Designing a small helical binder for CutA

How does a small protein hold on to a surface that water already suits so well? This site on the divalent-cation tolerance protein CutA is rich in acidic side chains, with basic, aliphatic and aromatic ones scattered among them. Any polar group that a binder covers must give up water, and the new interface has to repay that cost.

The target sequence is: MNDFNHVLIMVTAADNEEARLIAKVLLEQKKAACVSIMDGMNSSYWWKGGIENATESLLMVKTQAGLLGVVVETVREIHSYDNPEIIALPVIGGSEAYFEWLDESLEAKADEPAAP

The starting design, a helical minibinder of 90 residues, is: SEEERIAEEMERRVMEMALELDSERATEVARILKRARRAGVEAGIRVLEEAIREAEDPEILETLELALEIYRRYRRTGYVSKRMRRAQRQ

Predicted structure:
């Protein structure tokens, strides 16, 4: 059995606007505690027998391991690509205070102030 | 090219309009747009026309109408965007 409580989910989006839409949905629906977006990523990939290049955006989604399934499902429902890149990595450790904040953020009611 | 730049800008505008909605309505728009993209240009126009006929929310309607304008431009110019290409099954 895996022995980790948190995951980092990497999602590639077509551009900043799509990345922001995905982040908005995941955060507002309490499926992620934090989403970081990096623009200007140069991707090279196989497509229909050739190598193509594109400028894309990367989302780094930080959430609880138990929410991986619902994050994947949600992203697939709204992502413009037919088969979007969604890859999860286990968080094997880090700052205890950060993880406490992460967990509290996902348990907080909508009207509570953001944690520290 | 100029045609590529214009198409990408128009698609970004549609996404920006979706961002102005709450997450429930933004998700609904995103699902419709995905369906249209997967269908391709000709069938996608029909998907969008049907969705526009069924829309009850004026902000969703406005967003879908812009998307339909984009698809009609795709049909006229022959250009397809990165999103359109990546929406098709391989």
């Amino acid at each position: 059995m895996n022995d980790f409580n948190h995951v980092l989910i990497m999602v590639t989006a077509a551009d900043n606007e799509e990345a922001r839409l995905i982040a908005k949905v995941l955060l507002e629906q309490k499926k992620a505690a934090c989403v970081s977006i990096m623009d200007g990523m140069n991707s090279s990939y196989w497509w229909k027998g050739g190598i193509e290049n594109a400028t894309e955006s990367l989302l780094m989604v930080k959430t609880q391991a138990g929410l991986l399934g619902v994050v994947v499902e949600t992203v697939r429902e709204i992502h413009s690509y037919d088969n979007p890149e969604i890859i999860a990595l286990p968080v094997i450790g880090g700052s205890e205070a950060y993880f406490e904040w992460l967990d509290e953020s996902l348990e907080a009611k909508a009207d509570e102030p953001a944690a520290p | 090219s100029e045609e590529e730049r214009i198409a990408e800008e128009m698609e970004r505008r549609v996404m920006e309009m979706a961002l102005e909605l709450d997450s429930e309505r933004a998700t609904e728009v995103a699902r419709i747009l995905k369906r249209a993209r997967r269908a391709g240009v000709e069938a996608g126009i029909r998907v969008l026309e049907e969705a526009i006929r069924e829309a009850e929310d004026p902000e969703i309607l406005e967003t879908l109408e812009l998307a339909l304008e984009i698809y009609r431009r795709y049909r006229r110019t022959g250009y397809v965007s990165k999103r359109m290409r990546r929406a098709q099954r391989q």

All structures and changes in binding described here are computed predictions, not measurements. Each variant carries substitutions chosen by a script and is compared with the baseline, the best design up to that point. Substitutions always belong to the binder, and target residues are identified as such.

Do D22P and A87M disrupt association with the target? Loop residue D22 grazes target K24, and A87 in helix 5 lightly touches target S80, Y81 and D82. No, predicted association is about the same, and the baseline stays. P22 and M87 make only glancing contacts, while binder Q90 leaves target W47. Both positions appear to accept these side chains without gaining much from them.

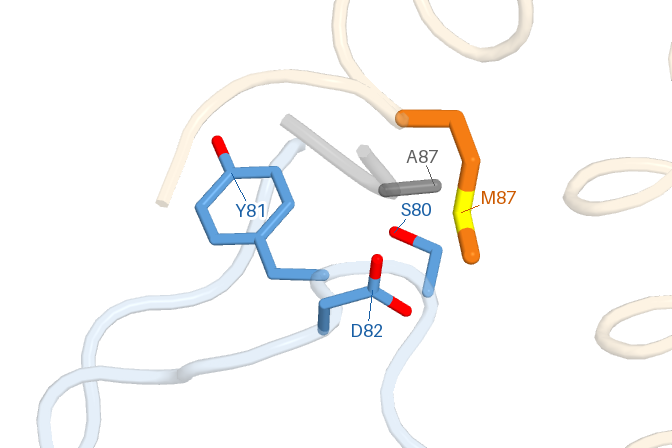
A87M beside target S80, Y81 and D82, with the old side chain gray, the new one orange and target residues blue. These views use one predicted model apiece and draw its polar contacts as dashes; a bond that most other predictions lack is treated as absent in the text.

Would E16N, L19K, A30W and K34Y improve, impair or maintain binding? In helix 1, E16 sits near the like charge of target E17, and L19 rests on target E17, R20 and L21. In helix 2, A30 meets target I78, and K34 hydrogen-bonds to the target backbone at R76, H79 and Y81. They likely impair binding severely and are discarded. No reliable bound arrangement emerges, so there are no new contacts to inspect. Burying a charge, crowding an alanine site and losing the lysine's bonds are all possible causes.

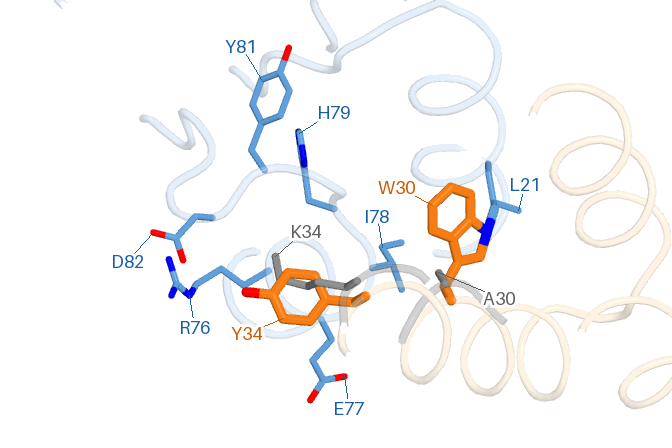
K34Y and A30W with target L21, R76, E77, I78, H79 and Y81.

What do M15L, L21E, D22W and R83E do to complex formation? M15 in helix 1 lies against target E17, E18 and L21. In the following loop, binder L21 makes a backbone hydrogen bond to target K24, which D22 brushes. R83 in helix 5 touches target A14 and S80 and forms a salt bridge with target D15. Complex formation is predicted to be strongly disfavoured, and the baseline stands. The binder cannot be placed with confidence. Repulsion between E83 and target D15 is plausible, but cannot be separated from the other changes.

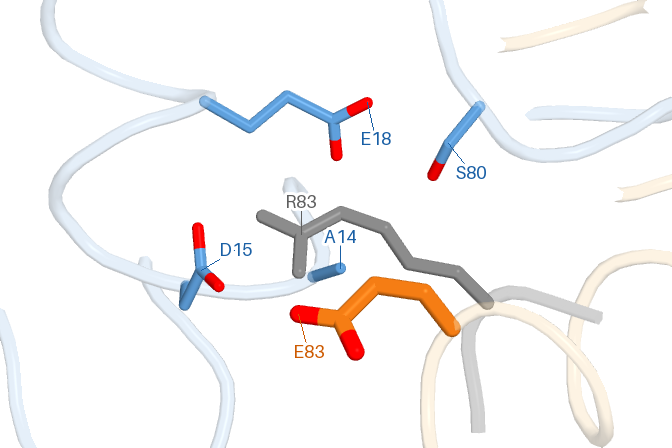
R83E with target A14, D15, E18 and S80.

Do A18I, L19W, R31T and R83H disrupt association? A18 in helix 1 just reaches target L21, and L19 covers target E17, R20 and L21. R31 in helix 2 pairs with target E77, as R83 does with target D15. Yes, predicted association weakens, so none is kept. I18 now rests on target L21, and W19 extends to target K24. However, T31 scarcely reaches target E77, and H83 offers target D15 a hydrogen bond in place of a salt bridge. The added packing may not repay the lost charge pairs.

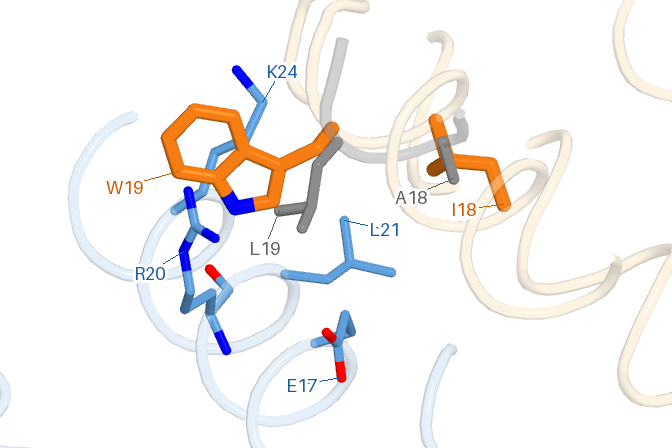
L19W and A18I with target E17, R20, L21 and K24.

Would S23Y and T27P, both in helix 2, improve, impair or maintain binding? S23 sits against target V25 and E28, and T27 against target I78. They likely impair it greatly and are dropped. The pose becomes uncertain. Proline lacks a backbone amide hydrogen and may distort the helix, while tyrosine may not fit where serine does.

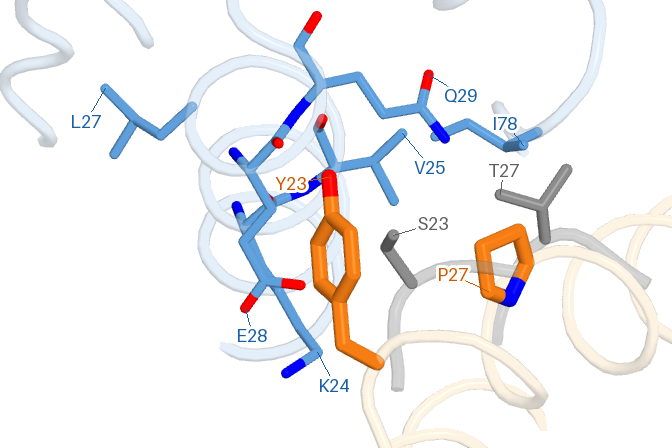
S23Y and T27P laid onto the baseline's pose, near target V25, E28, Q29 and I78.

How do R38E and R73Y affect complex formation? R38 in helix 2 forms a salt bridge with target D82, while R73 in helix 4 has no lasting target contact. They are predicted to leave it about unchanged, and the baseline remains. Y73 finds no steady partner, and E38 puts a negative charge near target D82. Tolerance of this charge reversal suggests that the salt bridge contributes little.

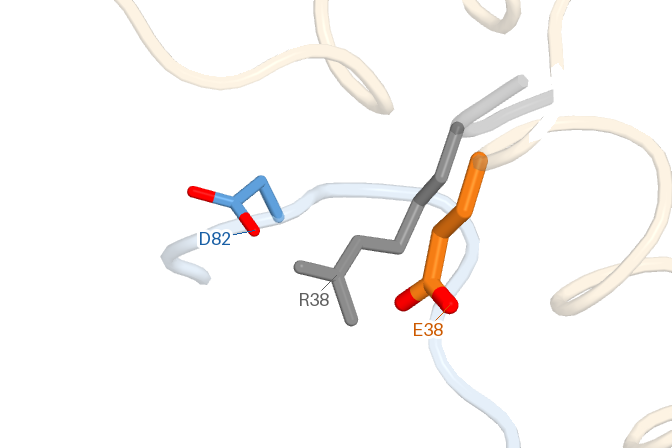
R38E beside target D82.

Do L19I, R38F, K82M and R86A disrupt association? L19 contacts target E17, R20 and L21, and R38 pairs with target D82. In helix 5, K82 bonds to the target backbone at A14 and T55. R86 lies against target Y45, W47 and Y81, pairs with target E56 and shares a backbone hydrogen bond with target D82. Yes, severe disruption is predicted, and the set is discarded. I19 keeps leucine's neighbours and adds a backbone bond to target K24, and F38 meets target Y81 and D82. M82 and A86 lose all steady contact, so a loosened helix 5 is a likely cause.

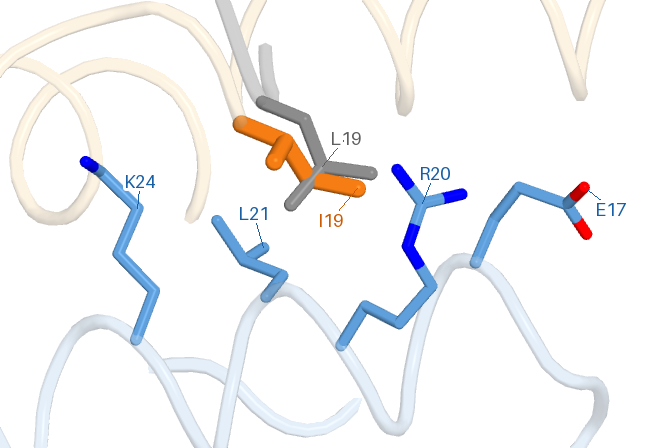
L19I with target E17, R20, L21 and K24.

Would D22I and A87G improve, impair or maintain binding? D22 skims target K24, and A87 skims target S80, Y81 and D82. Binding is expected to be far weaker, and neither is kept. No dependable pose is found. The light original contacts do not explain this, although glycine's flexibility could destabilize helix 5.

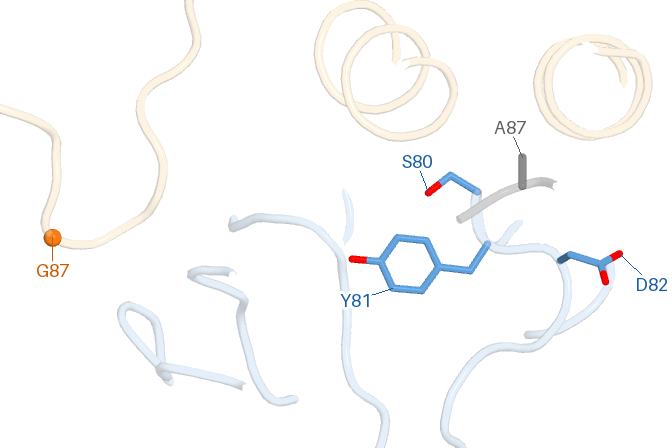
A87G laid onto the baseline's pose, beside target S80, Y81 and D82.

What happens to complex formation with S23W and K34S? S23 touches target V25 and E28, and K34 bonds to the target backbone at R76, H79 and Y81. It is predicted to be heavily disfavoured, so the baseline holds. W23 lies on target E28 and Q29. S34 touches target I78 and bonds to the target backbone at E77 and H79, and binder Q90 loses target W47. Short, neutral serine probably cannot replace a charged amine reaching among backbone carbonyls, though the tryptophan may also cost something.

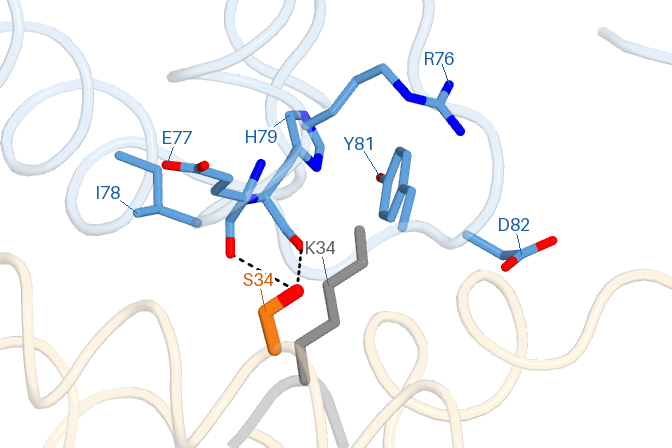
K34S with target R76, E77, I78, H79, Y81 and D82.

Do R31K and R83Y disrupt association? R31 forms a salt bridge with target E77, and R83 forms one with target D15 while touching target A14 and S80. No, association is predicted to be promoted, and both enter the baseline. K31 still leans on target E77, here without a salt bridge. Y83 packs against target A14, D15 and S80 and hydrogen-bonds to that aspartate. A broad ring with a hydroxyl may suit this partly polar patch, but neither substitution is tested alone.

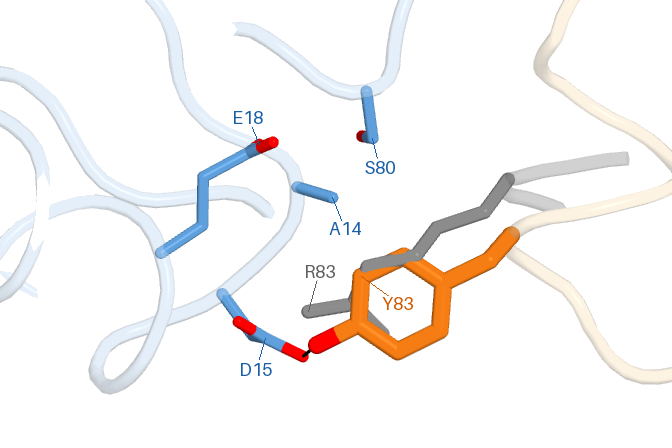
R83Y with target A14, D15, E18 and S80.

Would S1G, T27A, R37Y and M84I improve, impair or maintain binding? In helix 2, T27 meets target I78 and R37 meets target S80. S1 at the chain's start and M84 in helix 5 have no stable target contact. They likely improve binding, and all are carried forward. A27 now touches target V25, Y37 keeps target S80, and G1 and I84 remain unengaged. Binder E16 gains a salt bridge with target R20, and binder A26 and A30 reach target K24 and L21 respectively, while S23 leaves target V25. The smaller residue at 27 may let helix 2 settle closer.

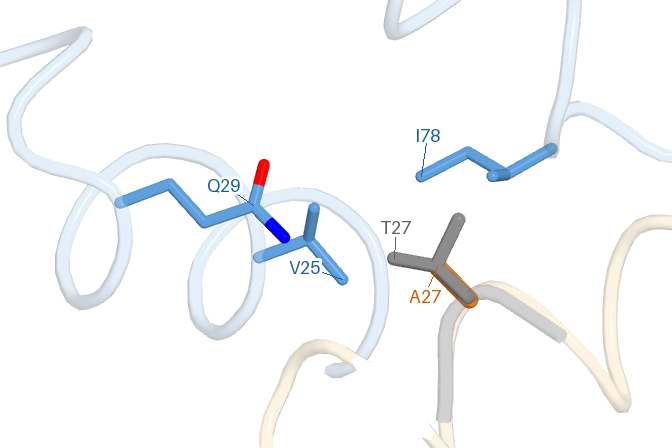
T27A with target V25, Q29 and I78.

How do E54R and V80E affect complex formation? Neither E54 in helix 3 nor V80 in a loop consistently touches the target. Complex formation is predicted to be essentially unaffected, and they are not adopted. The new side chains also lack steady partners, which may explain the tolerance, although binder K82 loses its packing against target D15.

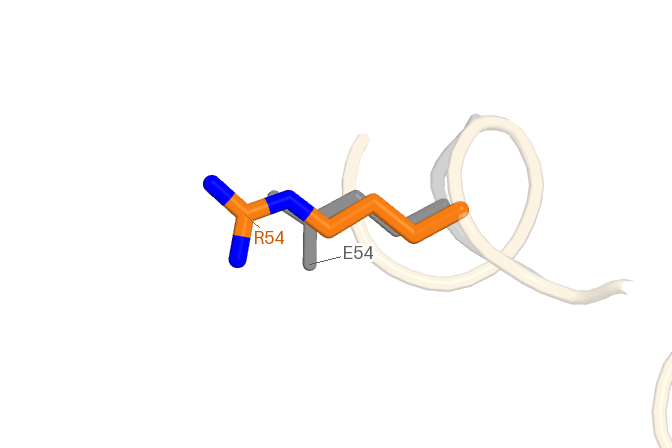
E54R, with no target residue near enough to draw.

Do E16L and A27I disrupt association? E16 lies near target E17 and pairs with target R20, while A27 rests on target V25. Yes, modelled association is far weaker, and both are dropped. L16 hardly reaches either neighbour. I27 touches target V25 and I78, but binder A26, A30 and K34 lose their packing against target K24, L21 and H79 respectively. The branched side chain may prop helix 2 away, adding to the loss of the salt bridge.

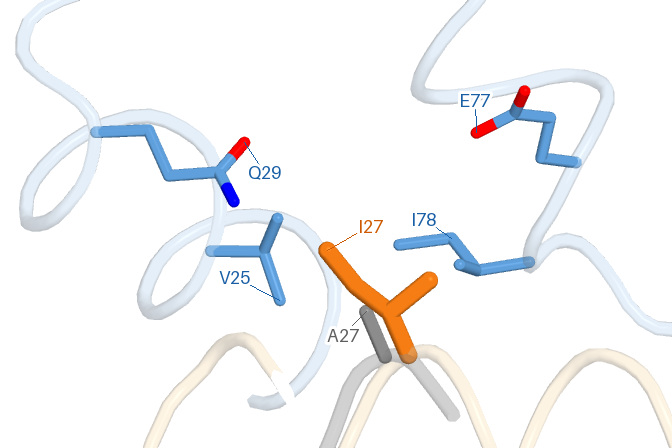
A27I with target V25, Q29, E77 and I78.

Would E4R and Y74M improve, impair or maintain binding? E4 in helix 1 and Y74 in helix 4 make no persistent contact with the target. They likely improve it, and both join the baseline. Neither new residue engages the target, and binder A30 loses target L21, so the contacts do not explain the gain. A more positive binder may suit this acidic site, or the binder's own packing may change.

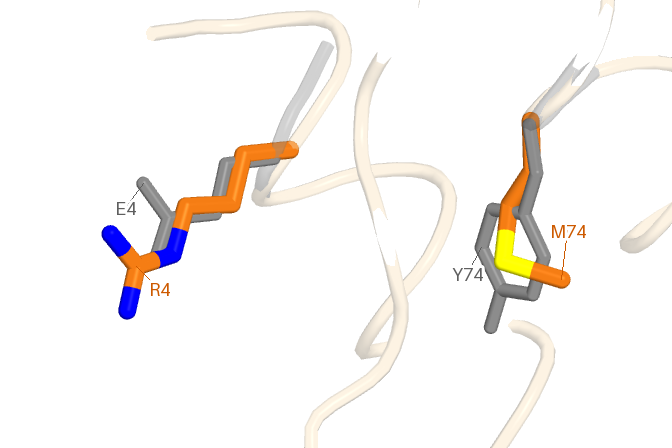
E4R and Y74M, with no target residue near enough to draw.

What do E24Q and Y83I do to complex formation? E24 in helix 2 grazes target Q29, and Y83 covers target A14 and D15, hydrogen-bonding to the latter. Complex formation is predicted to be disfavoured, and the baseline stays. Q24 remains marginal, while I83 packs only on target S80. Helix 2 gains some packing, but binder M15 loses target E18 and binder E16 loses target R20. Isoleucine's side chain cannot hydrogen-bond to an aspartate, which may account for part of the decline.

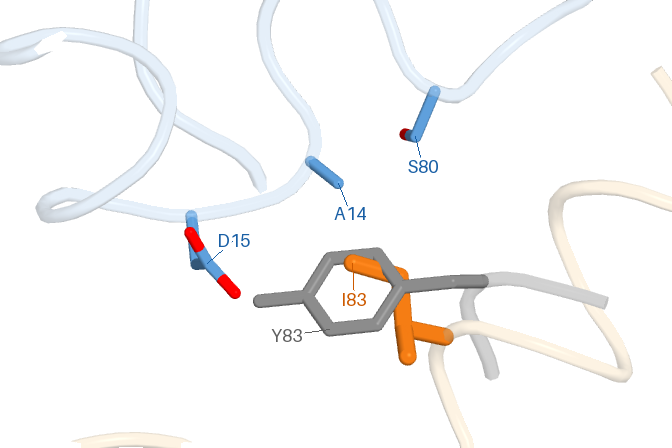
Y83I with target A14, D15 and S80.

Do R38F and A87L disrupt association? R38 lies against target D82 in a salt bridge, and A87 brushes target S80, Y81 and D82. Yes, a large disruption is predicted, and neither is kept. F38 retains only the packing, and L87 makes little contact. Binder K82 loses packing on target D15, while A30 regains target L21. The contacts leave so large a drop unexplained, since glutamate at 38 and methionine at 87 are tolerated in the starting design.

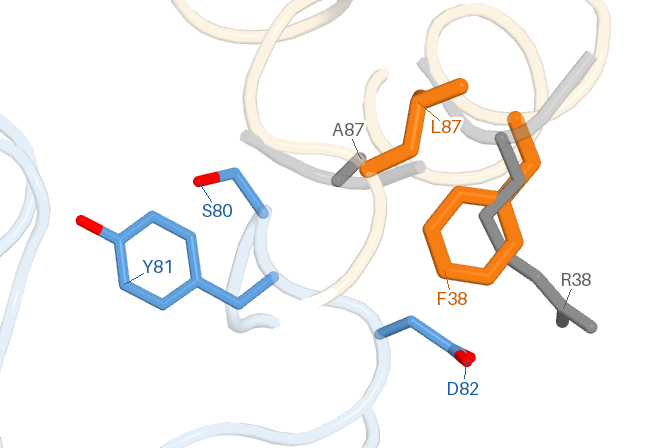
A87L and R38F with target S80, Y81 and D82.

Would Y83R and A87Q improve, impair or maintain binding? Y83 engages target A14 and D15, and A87 sits at the edge of target S80, Y81 and D82. They likely impair it sharply and are discarded. R83 pairs with target D15, Q87 bonds to the target backbone at S80 and D82, and binder R86 gains a salt bridge with target E56. Yet binder K82 loses target D15, and R86 loses its bond to target A14. Helix 5 seems to exchange its contacts for less useful ones.

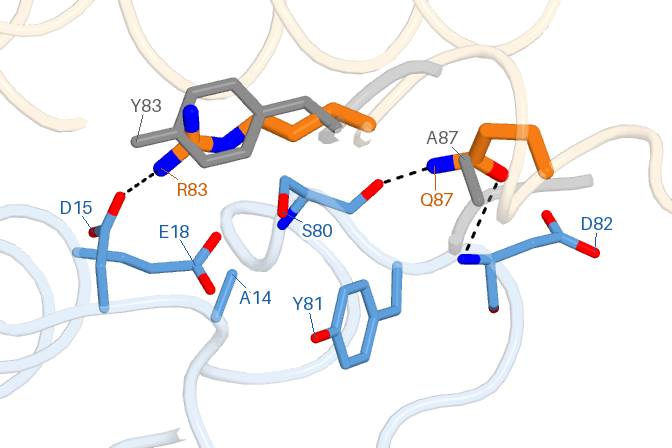
Y83R and A87Q with target A14, D15, S80, Y81 and D82.

What happens to complex formation with K34H and R89V? K34 bonds to the target backbone at R76, H79 and Y81. R89 in helix 5 hydrogen-bonds to target Y45 and rests on target W47. Complex formation is predicted to be strongly disfavoured, and the baseline stands. H34 bonds only to target H79, and V89 keeps only target W47. Binder E16, K82 and R86 also lose contacts, though Y83 gains target S80. Both replacements probably lack the reach of the originals.

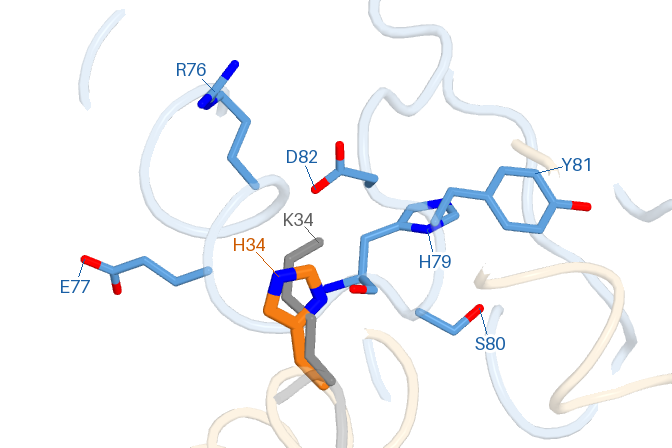
K34H with target R76, E77, H79, S80, Y81 and D82.

The best design overall carries S1G, E4R, T27A, R31K, R37Y, Y74M, R83Y and M84I. It is predicted to bind far better than the start, with a confidently modelled interface. Its sequence is: GEERRIAEEMERRVMEMALELDSERAAEVAKILKRAYRAGVEAGIRVLEEAIREAEDPEILETLELALEIYRRMRRTGYVSKYIRRAQRQ

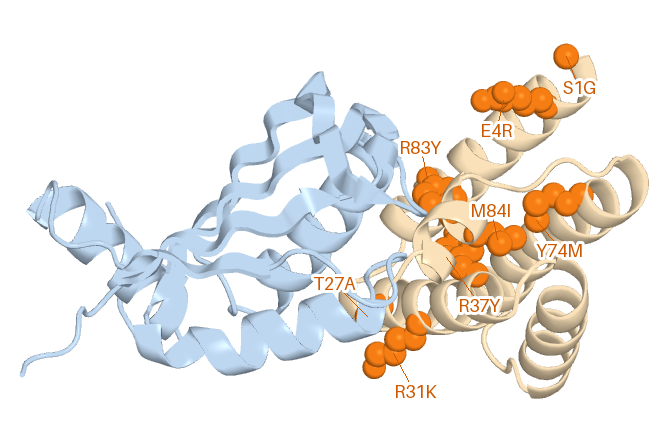
The final complex, with the target pale blue, the binder pale orange and side chains that differ from the start as orange spheres.

What, then, does this target want? Because substitutions come in groups, each preference is an inference. On binder helix 1, the predictions favour nonpolar M15 and L19 over target L21, with E16 paired to target R20. On helix 2, they favour small side chains at 23, 27 and 30, and lysine at 34 reaching the target backbone. Every variant that replaces that lysine fares far worse. Nearby, binder K31 forms a salt bridge with target E77 in the final model, and Y37 covers target S80.

On helix 5, the predictions favour K82 and Y83 around target D15, with the long arginines R86 and R89 against the target's aromatic Y81, Y45 and W47. They argue against bulk at binder positions 23 and 30, proline or isoleucine at 27, phenylalanine at 38, and swapping helix 5's hydrogen-bonding side chains for purely nonpolar ones. Alanine remains the safest choice at 87. Above all, they favour a close fit that preserves the existing polar network, since added contacts alone do not ensure better predicted binding.